Side-chain changes in a minibinder modelled against NrdI

The starting design is a 64-residue minibinder that rests its first helix and its C-terminal loop against NrdI, a flavodoxin-like protein, here from the Terrabacteria group.

Target sequence: MIVVFDSLTGQCQRFAEKLGVPCIDILDYEPIDEDIFLVTRSWDFGKVTEETKAFLEHEAAKVIGLAVGGNRNWGTNFGAAGDKIHHEYNIELVLKFEGSGFTKDVELVQTWIESYKGRTNK

Starting binder sequence: MTFKEFVELVRQLRAANPGRVTVQADEHDDGTVTLTIRVRYPDAPELADVYRFTFPRADAPDLQ

In silico complex, binder last:
Amino acid sequence: MIVVFDSLTGQCQRFAEKLGVPCIDILDYEPIDEDIFLVTRSWDFGKVTEETKAFLEHEAAKVIGLAVGGNRNWGTNFGAAGDKIHHEYNIELVLKFEGSGFTKDVELVQTWIESYKGRTNK
Amino acid sequence: MTFKEFVELVRQLRAANPGRVTVQADEHDDGTVTLTIRVRYPDAPELADVYRFTFPRADAPDLQ
């Protein structure tokens, strides 16, 4: 399993790095035969970024779940890219987080990842 | 420059300079944010071109 992150100012990068799983910048990603956890962001009033969109066109089947960074001060647009990805690709939206993520947010995603590994060992 | 135009500039710089672009956000007490783009030179990693822009914080919602 790897984490792929899409980050503008490094906040999503720092969240991804806290998960304790090998991670790579979406811009440096080369296709690999592994499950992917996606850490992404919204842009331009809740749109999926061009980088994440291009990645999902080819890699969506490997993406087991996602977390999306945002800012709650933007109300209905908070993490809206995550909702759009979930609806279009049926990828589980595990969490919407702010900044580089609270400790509790990181632990929630870590727990979800470990639970996923337990379910798929069958 | 608008924040949307700033994001487009970052995208263009990253496409032209793979692995060599960083963006730092500095929030100020007056309700503004300064966004600094650094584009490192491929041959001289200690050198970078620097682009700096300041926006009202409310205009820059997607700092992730």

The helix lies across target Leu8, Leu27, Trp43 and Glu51. The binder's tail runs past target Trp74 and Ser42 and ends beside target residues Ser7 to Cys12. All structures and effects are computed, with nothing measured in the laboratory. Each candidate carries binder mutations made on the parent, the best design up to that point.

The first candidate is Phe3→Met + Arg11→Val + Ala15→Arg, all in the first helix. Phe3 packs on target Leu8, Arg11 contacts target Glu50 and forms a salt bridge with Glu51, and Ala15 has no steady partner. The result is a predicted gain, and this becomes the parent. Met3 only grazes target Leu8, while Val11 and Arg15 brush target Leu27 and Glu51. These light contacts neither explain the gain nor single out one mutation.

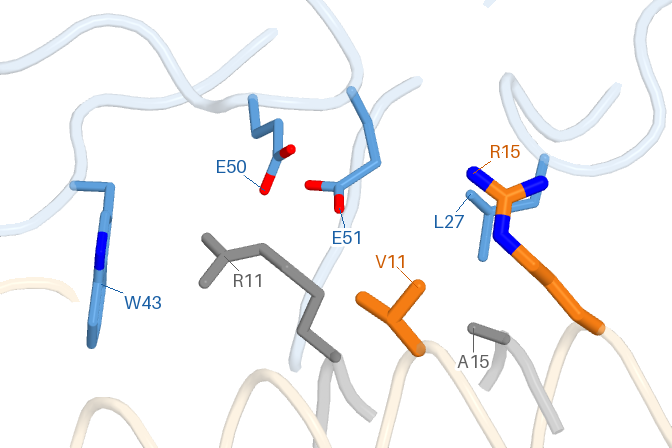
Arg11→Val and Ala15→Arg near target Leu27 and Glu51, with old side chains gray, new ones orange and target residues blue. Here and below, any dashes link polar atoms that lie close in one sampled model; the text follows the consensus of the predictions, so the two can differ.

Pro61→Thr changes a tail residue that packs on target Phe45 and Trp74 and hydrogen-bonds to the latter through its backbone. The modelled interaction gets weaker. Thr61 keeps only the packing on Trp74, although binder Gln64 picks up target Gln11. Proline's rigid ring probably helps shape the tail against the two aromatic side chains.

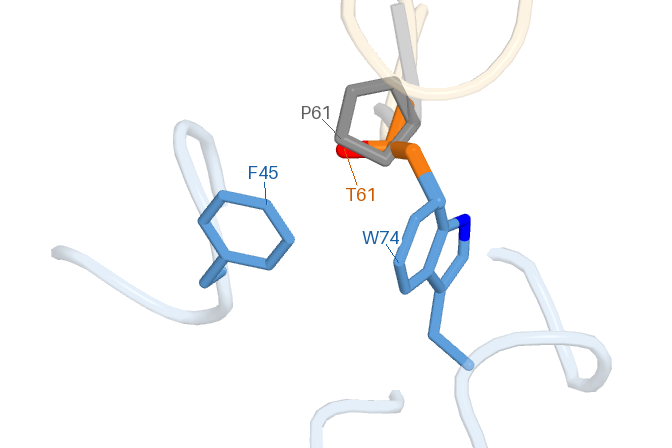
Pro61→Thr beside target Phe45 and Trp74.

Val10→Glu + Arg15→Glu + Asp62→Thr alters two helix residues and one in the tail. Val10 packs on target Leu8, Arg15 brushes target Leu27 and Glu51, and Asp62 lies against target Ser42. A large predicted loss follows, with no reliable placement of the binder. A carboxylate against leucine, or another near target Glu51, could be costly, but the three effects cannot be separated.

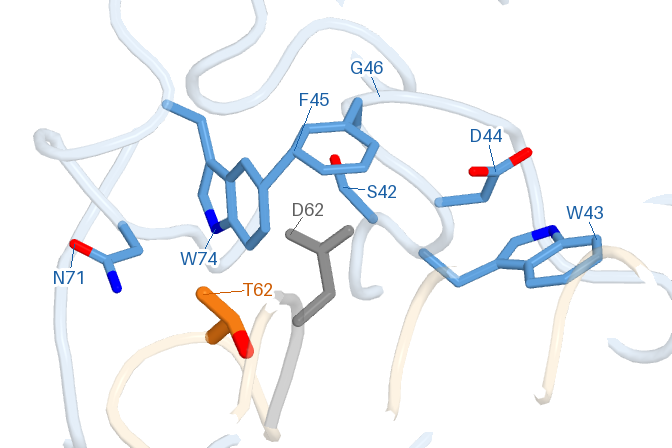
Asp62→Thr with target Ser42 to Gly46.

Pro61→Leu again replaces the ring that sits on target Phe45 and Trp74. This gives a predicted loss and an uncertain pose. Since both a polar and a hydrophobic replacement fall short, proline's backbone constraint may matter more than its oily surface.

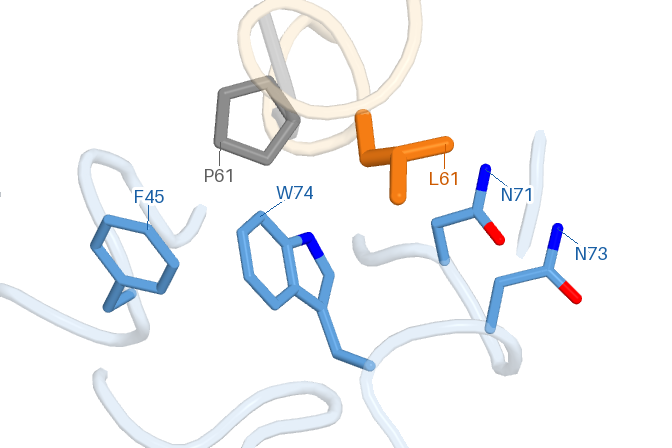
Pro61→Leu near target Phe45 and Trp74.

Val7→Glu puts a charge at a helix position that packs on target Trp43. The modelled interaction gets stronger, and the mutation is carried forward. Glu7 keeps the Trp43 contact, adds target Leu8 and forms a salt bridge with target Arg41. The longer side chain seems to suit a mixed site, offering methylenes to the hydrophobic residues and a carboxylate to the arginine.

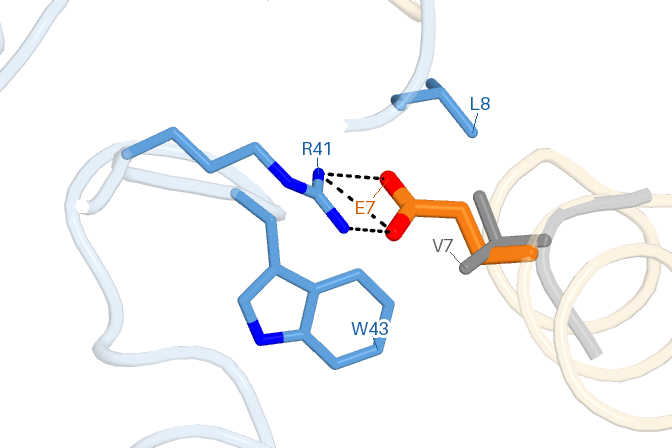
Val7→Glu among target Leu8, Arg41 and Trp43.

Gln64→Glu changes the C-terminal residue. Its backbone hydrogen-bonds to target Ser7, Gln11 and Cys12, while the residue also packs on target Cys12, Arg41, Gly69 and Gly70 and bonds to the Gly70 backbone. A predicted gain makes this the new parent. Glu64 hydrogen-bonds to target Ser7 and Thr9 and to the backbone of Leu8, Thr9, Gly10 and Cys12. Such a loop, rich in amide and hydroxyl donors, is a natural cradle for an anion, which probably accounts for the gain. Binder Asp62 also gains contacts with target Trp43 and Phe45, while Pro61 and Leu63 each give up a backbone hydrogen bond.

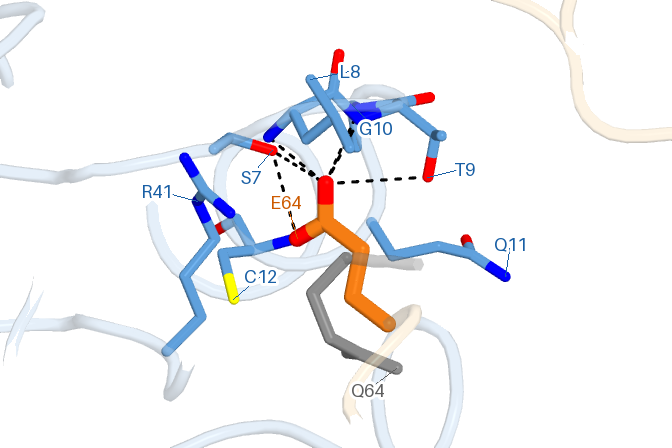
Gln64→Glu with target Ser7 to Cys12 and Arg41.

Glu7→Phe + Glu27→Leu + Glu64→Phe exchanges three acids for hydrophobic residues. Glu7 pairs with target Arg41, Glu27 on the first strand grazes target Asn71 and Trp74, and Glu64 occupies the target's Ser7 loop. The predicted loss is large, and no dependable pose remains. Removing both the salt bridge and the carboxylate in the loop is a plausible cause, though the shares are unknown.

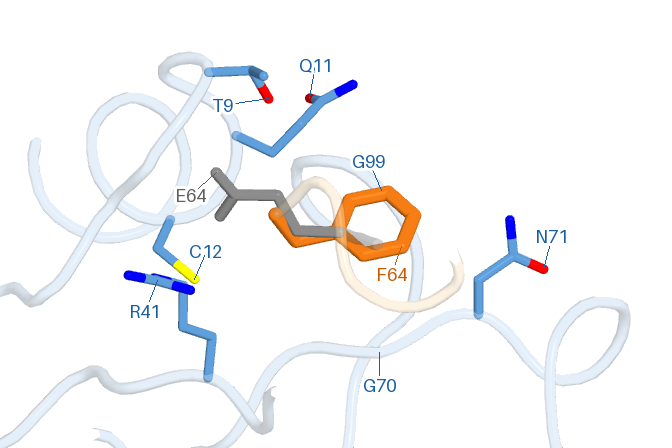
Glu64→Phe near target Thr9, Gln11, Cys12 and Arg41.

Arg14→Leu + Val23→Tyr + Asp62→Asn spans helix, strand and tail. Arg14 hydrogen-bonds to the backbone of target Ser7 and Leu8 and packs on Leu27, and Val23 touches target Thr9. Asp62 lies on target Ser42, Trp43 and Phe45 and bonds to the backbone of Phe45 and Gly46. The modelled interaction gets much weaker, leaving the binder's position unresolved. Leucine cannot supply arginine's hydrogen bonds, but either other mutation may also contribute.

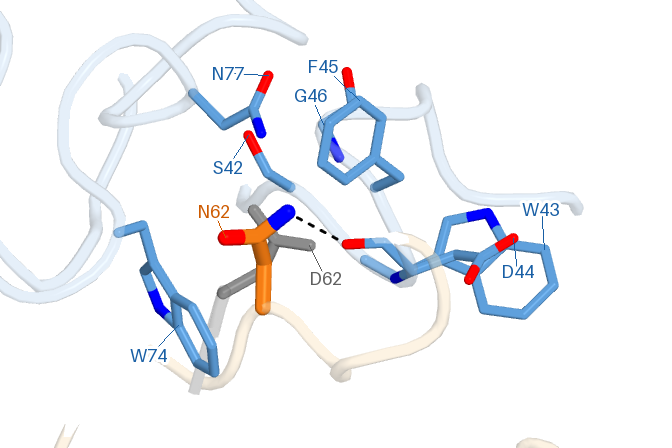
Asp62→Asn alongside target Ser42 to Gly46.

Glu64→Trp acts alone on the residue held by the target's Ser7 loop. It brings a large predicted loss, with no trustworthy pose. An indole is presumably too bulky for the site and cannot accept hydrogen bonds as a carboxylate does.

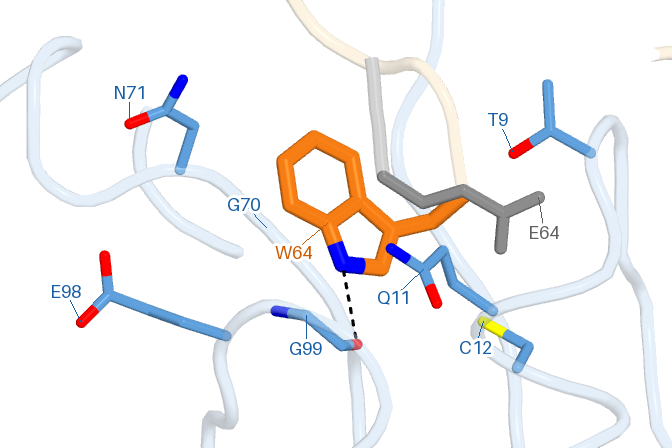
Glu64→Trp near target Thr9, Gln11, Cys12 and Gly70.

Arg14→Ile replaces the helix side chain that reaches the backbone of target Ser7 and Leu8. The modelled interaction weakens sharply, and the binder cannot be placed with confidence. Isoleucine is short and has no side-chain donor, which suggests that hydrophobic character near target Leu27 is not enough.

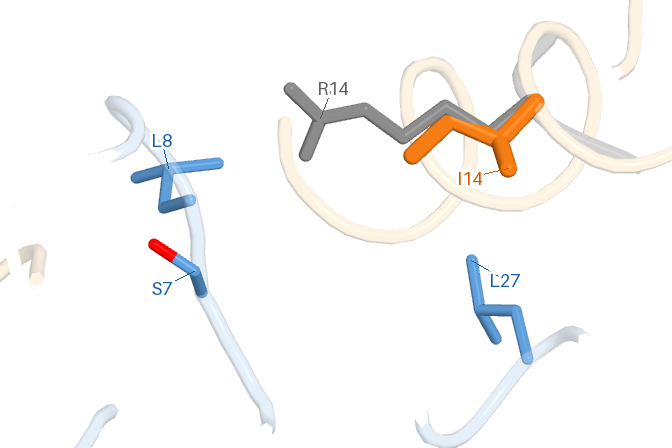
Arg14→Ile, overlaid on the parent's pose, with target Ser7, Leu8 and Leu27.

Arg15→Tyr changes a helix residue that only brushes target Leu27 and Glu51. The outcome is a large predicted loss. Tyr15 makes no steady contact, and so small a change in contacts does not account for the effect. Longer-range attraction between arginine and target Glu51 is one possibility.

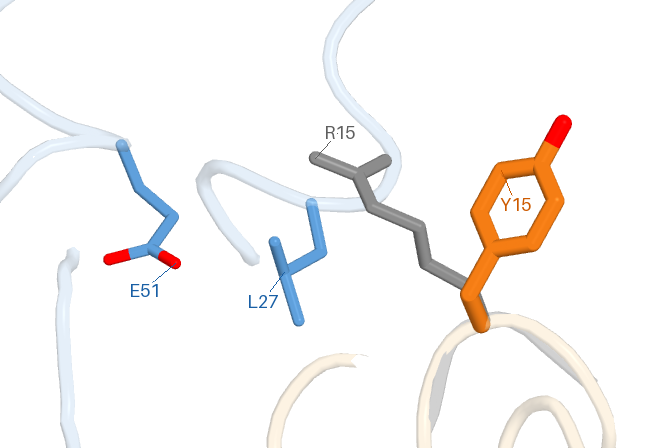
Arg15→Tyr near target Leu27 and Glu51.

Glu64→Met puts a flexible, neutral side chain in place of the carboxylate in the target's Ser7 loop. The modelled interaction gets weaker. Met64 bonds to that loop through its backbone, much as glutamine did, and its packing extends to target Arg41, Gly69, Gly70, Phe97 and Gly99. Binder Pro61 and Leu63 regain their backbone bonds, while Asp62 loses target Trp43 and Phe45. The wider packing apparently cannot replace glutamate's hydrogen bonds.

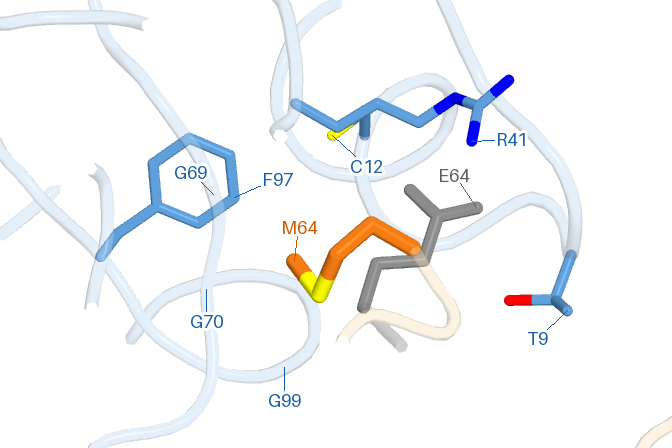
Glu64→Met with target Cys12, Arg41, Phe97 and Gly99.

Arg14→Thr + Arg57→Asn + Asp62→Phe removes three charges. Arg14 bonds to the target backbone at Ser7 and Leu8, Arg57 in the tail packs on target Trp74, and Asp62 bonds to the target backbone at Phe45 and Gly46. A large predicted loss results, without a settled pose. The change at 14 might suffice, given the isoleucine result, so little can be concluded about the other two.

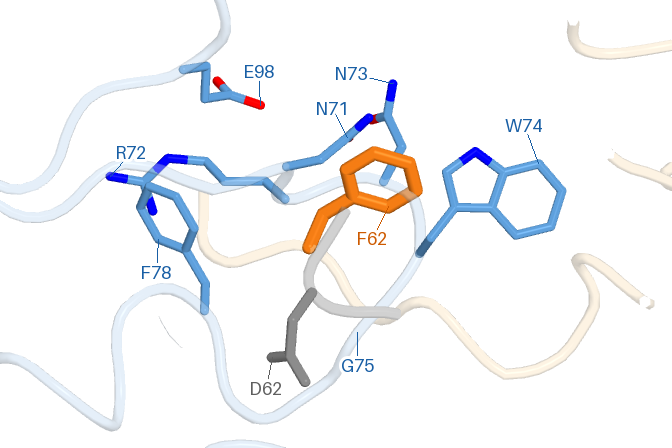
Asp62→Phe, overlaid on the parent's pose, near target Asn71, Trp74 and Phe78.

Val11→Arg restores the starting residue where valine now packs on target Glu51. This is a predicted loss. Arg11 recovers its contact with target Glu50 and its salt bridge with Glu51, and binder Val23 gains target Leu8, so the contacts do not explain the result. An exposed salt bridge may simply repay too little of the cost of ordering a long side chain.

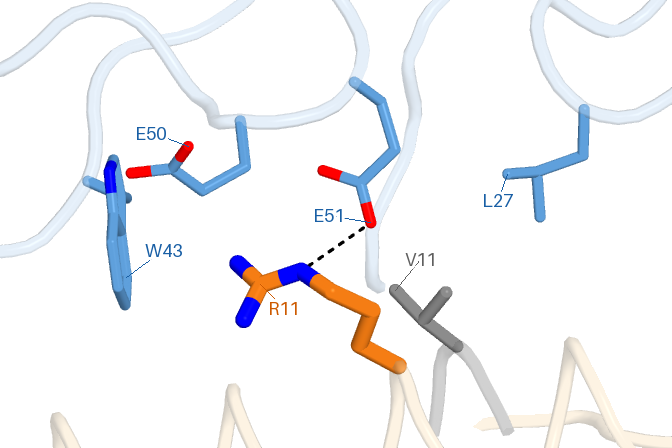
Val11→Arg near target Leu27, Glu50 and Glu51.

Arg57→Phe + Pro61→Gln + Glu64→Pro rebuilds the tail. Arg57 packs on target Trp74, Pro61 on target Phe45 and Trp74, and Glu64 fills the target's Ser7 loop. The modelled interaction becomes far weaker. Phe57 and Gln61 keep the aromatic contacts, and Gln61 adds a hydrogen bond to target Asn77. Pro64 bonds to the loop only through its backbone, and binder Asp62 loses target Trp43 and Phe45. The missing glutamate is a likely contributor, although no mutation is isolated here.

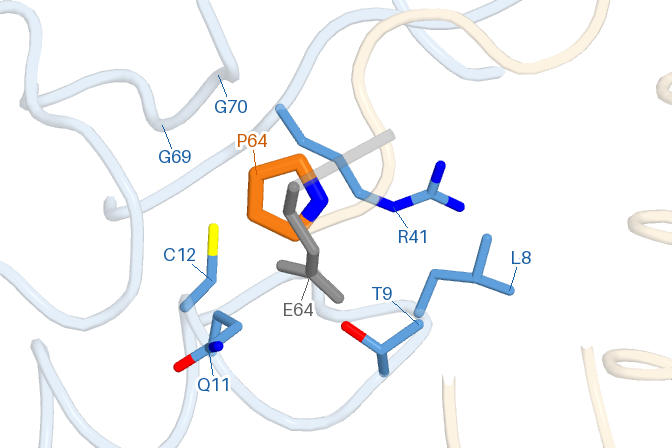
Glu64→Pro with target Leu8, Thr9, Gln11 and Cys12.

Glu64→Asp shortens the acid in the target's Ser7 loop by one methylene. The predicted loss is large. Asp64 retains just a hydrogen bond to target Thr9 and packing on Gln11. Charge alone is evidently insufficient, and the carboxylate probably needs glutamate's reach to meet the loop's backbone amides.

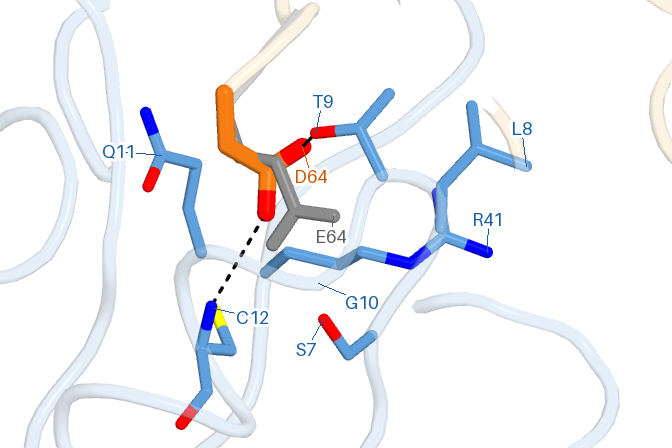
Glu64→Asp with target Ser7 to Cys12.

Leu63→Ser changes a tail residue in only glancing contact with target Leu8, Thr9, Gly70 and Asn71. The modelled interaction gets much weaker, and the pose becomes uncertain. Those contacts offer little explanation, though leucine may help position the neighbouring Asp62 and Glu64.

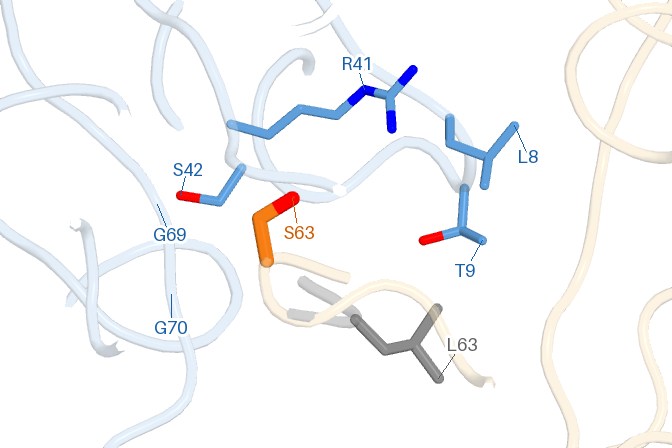
Leu63→Ser near target Leu8, Thr9 and Gly70.

Arg14→Gln puts a neutral polar side chain where arginine bonds to the backbone of target Ser7 and Leu8. It produces a large predicted loss. Gln14 still packs on target Leu27 but makes neither hydrogen bond, and binder Arg57 loses target Trp74. As with isoleucine, arginine's length and guanidinium donors appear to be what is missing.

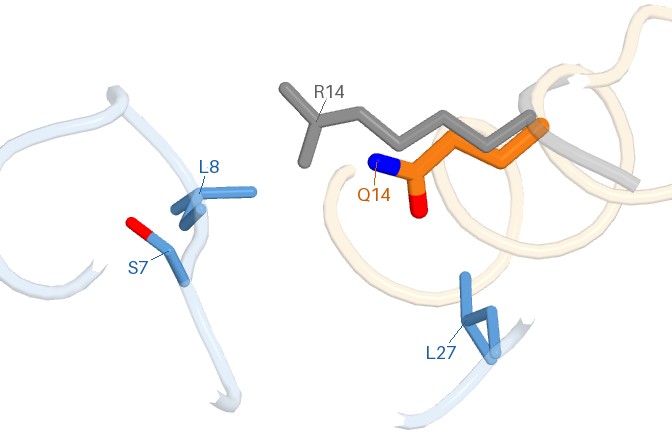
Arg14→Gln with target Ser7, Leu8 and Leu27.

The best design overall is the Gln64→Glu candidate, which carries Phe3→Met + Val7→Glu + Arg11→Val + Ala15→Arg + Gln64→Glu. It shows a large predicted gain over the start and a confidently modelled interface.

Final binder sequence: MTMKEFEELVVQLRRANPGRVTVQADEHDDGTVTLTIRVRYPDAPELADVYRFTFPRADAPDLE

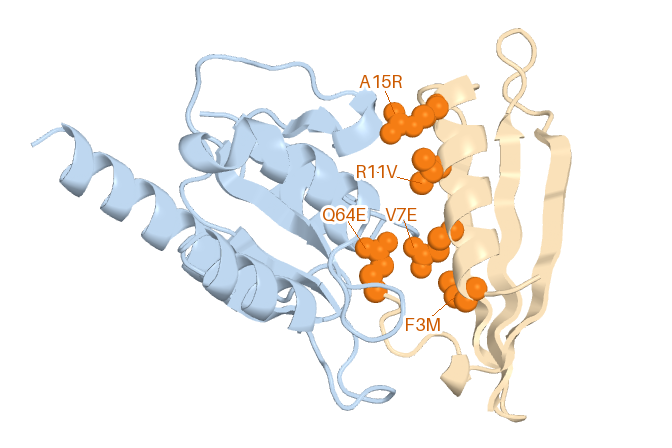
The final complex, with the target pale blue, the binder pale orange and side chains that differ from the start as orange spheres.

The predictions favor a binder that engages the target's Ser7 to Cys12 loop with two charged side chains: glutamate at 64 to accept its hydrogen bonds, and arginine at 14 to donate to its backbone. They also favor glutamate at 7, reaching past target Leu8 and Trp43 to Arg41, and proline at 61 against target Phe45 and Trp74. Leucine at 63 and arginine at 15 are preferred to the replacements tried despite their sparse contacts, and valine does better than arginine at 11. Binder Val10, Val23, Arg57 and Asp62 also line the interface but were changed only in combination, so their individual needs remain open. The changes to avoid, by these predictions, are a neutral, bulky or shorter residue at 64, a shorter uncharged one at 14, and loss of the proline or leucine in the tail.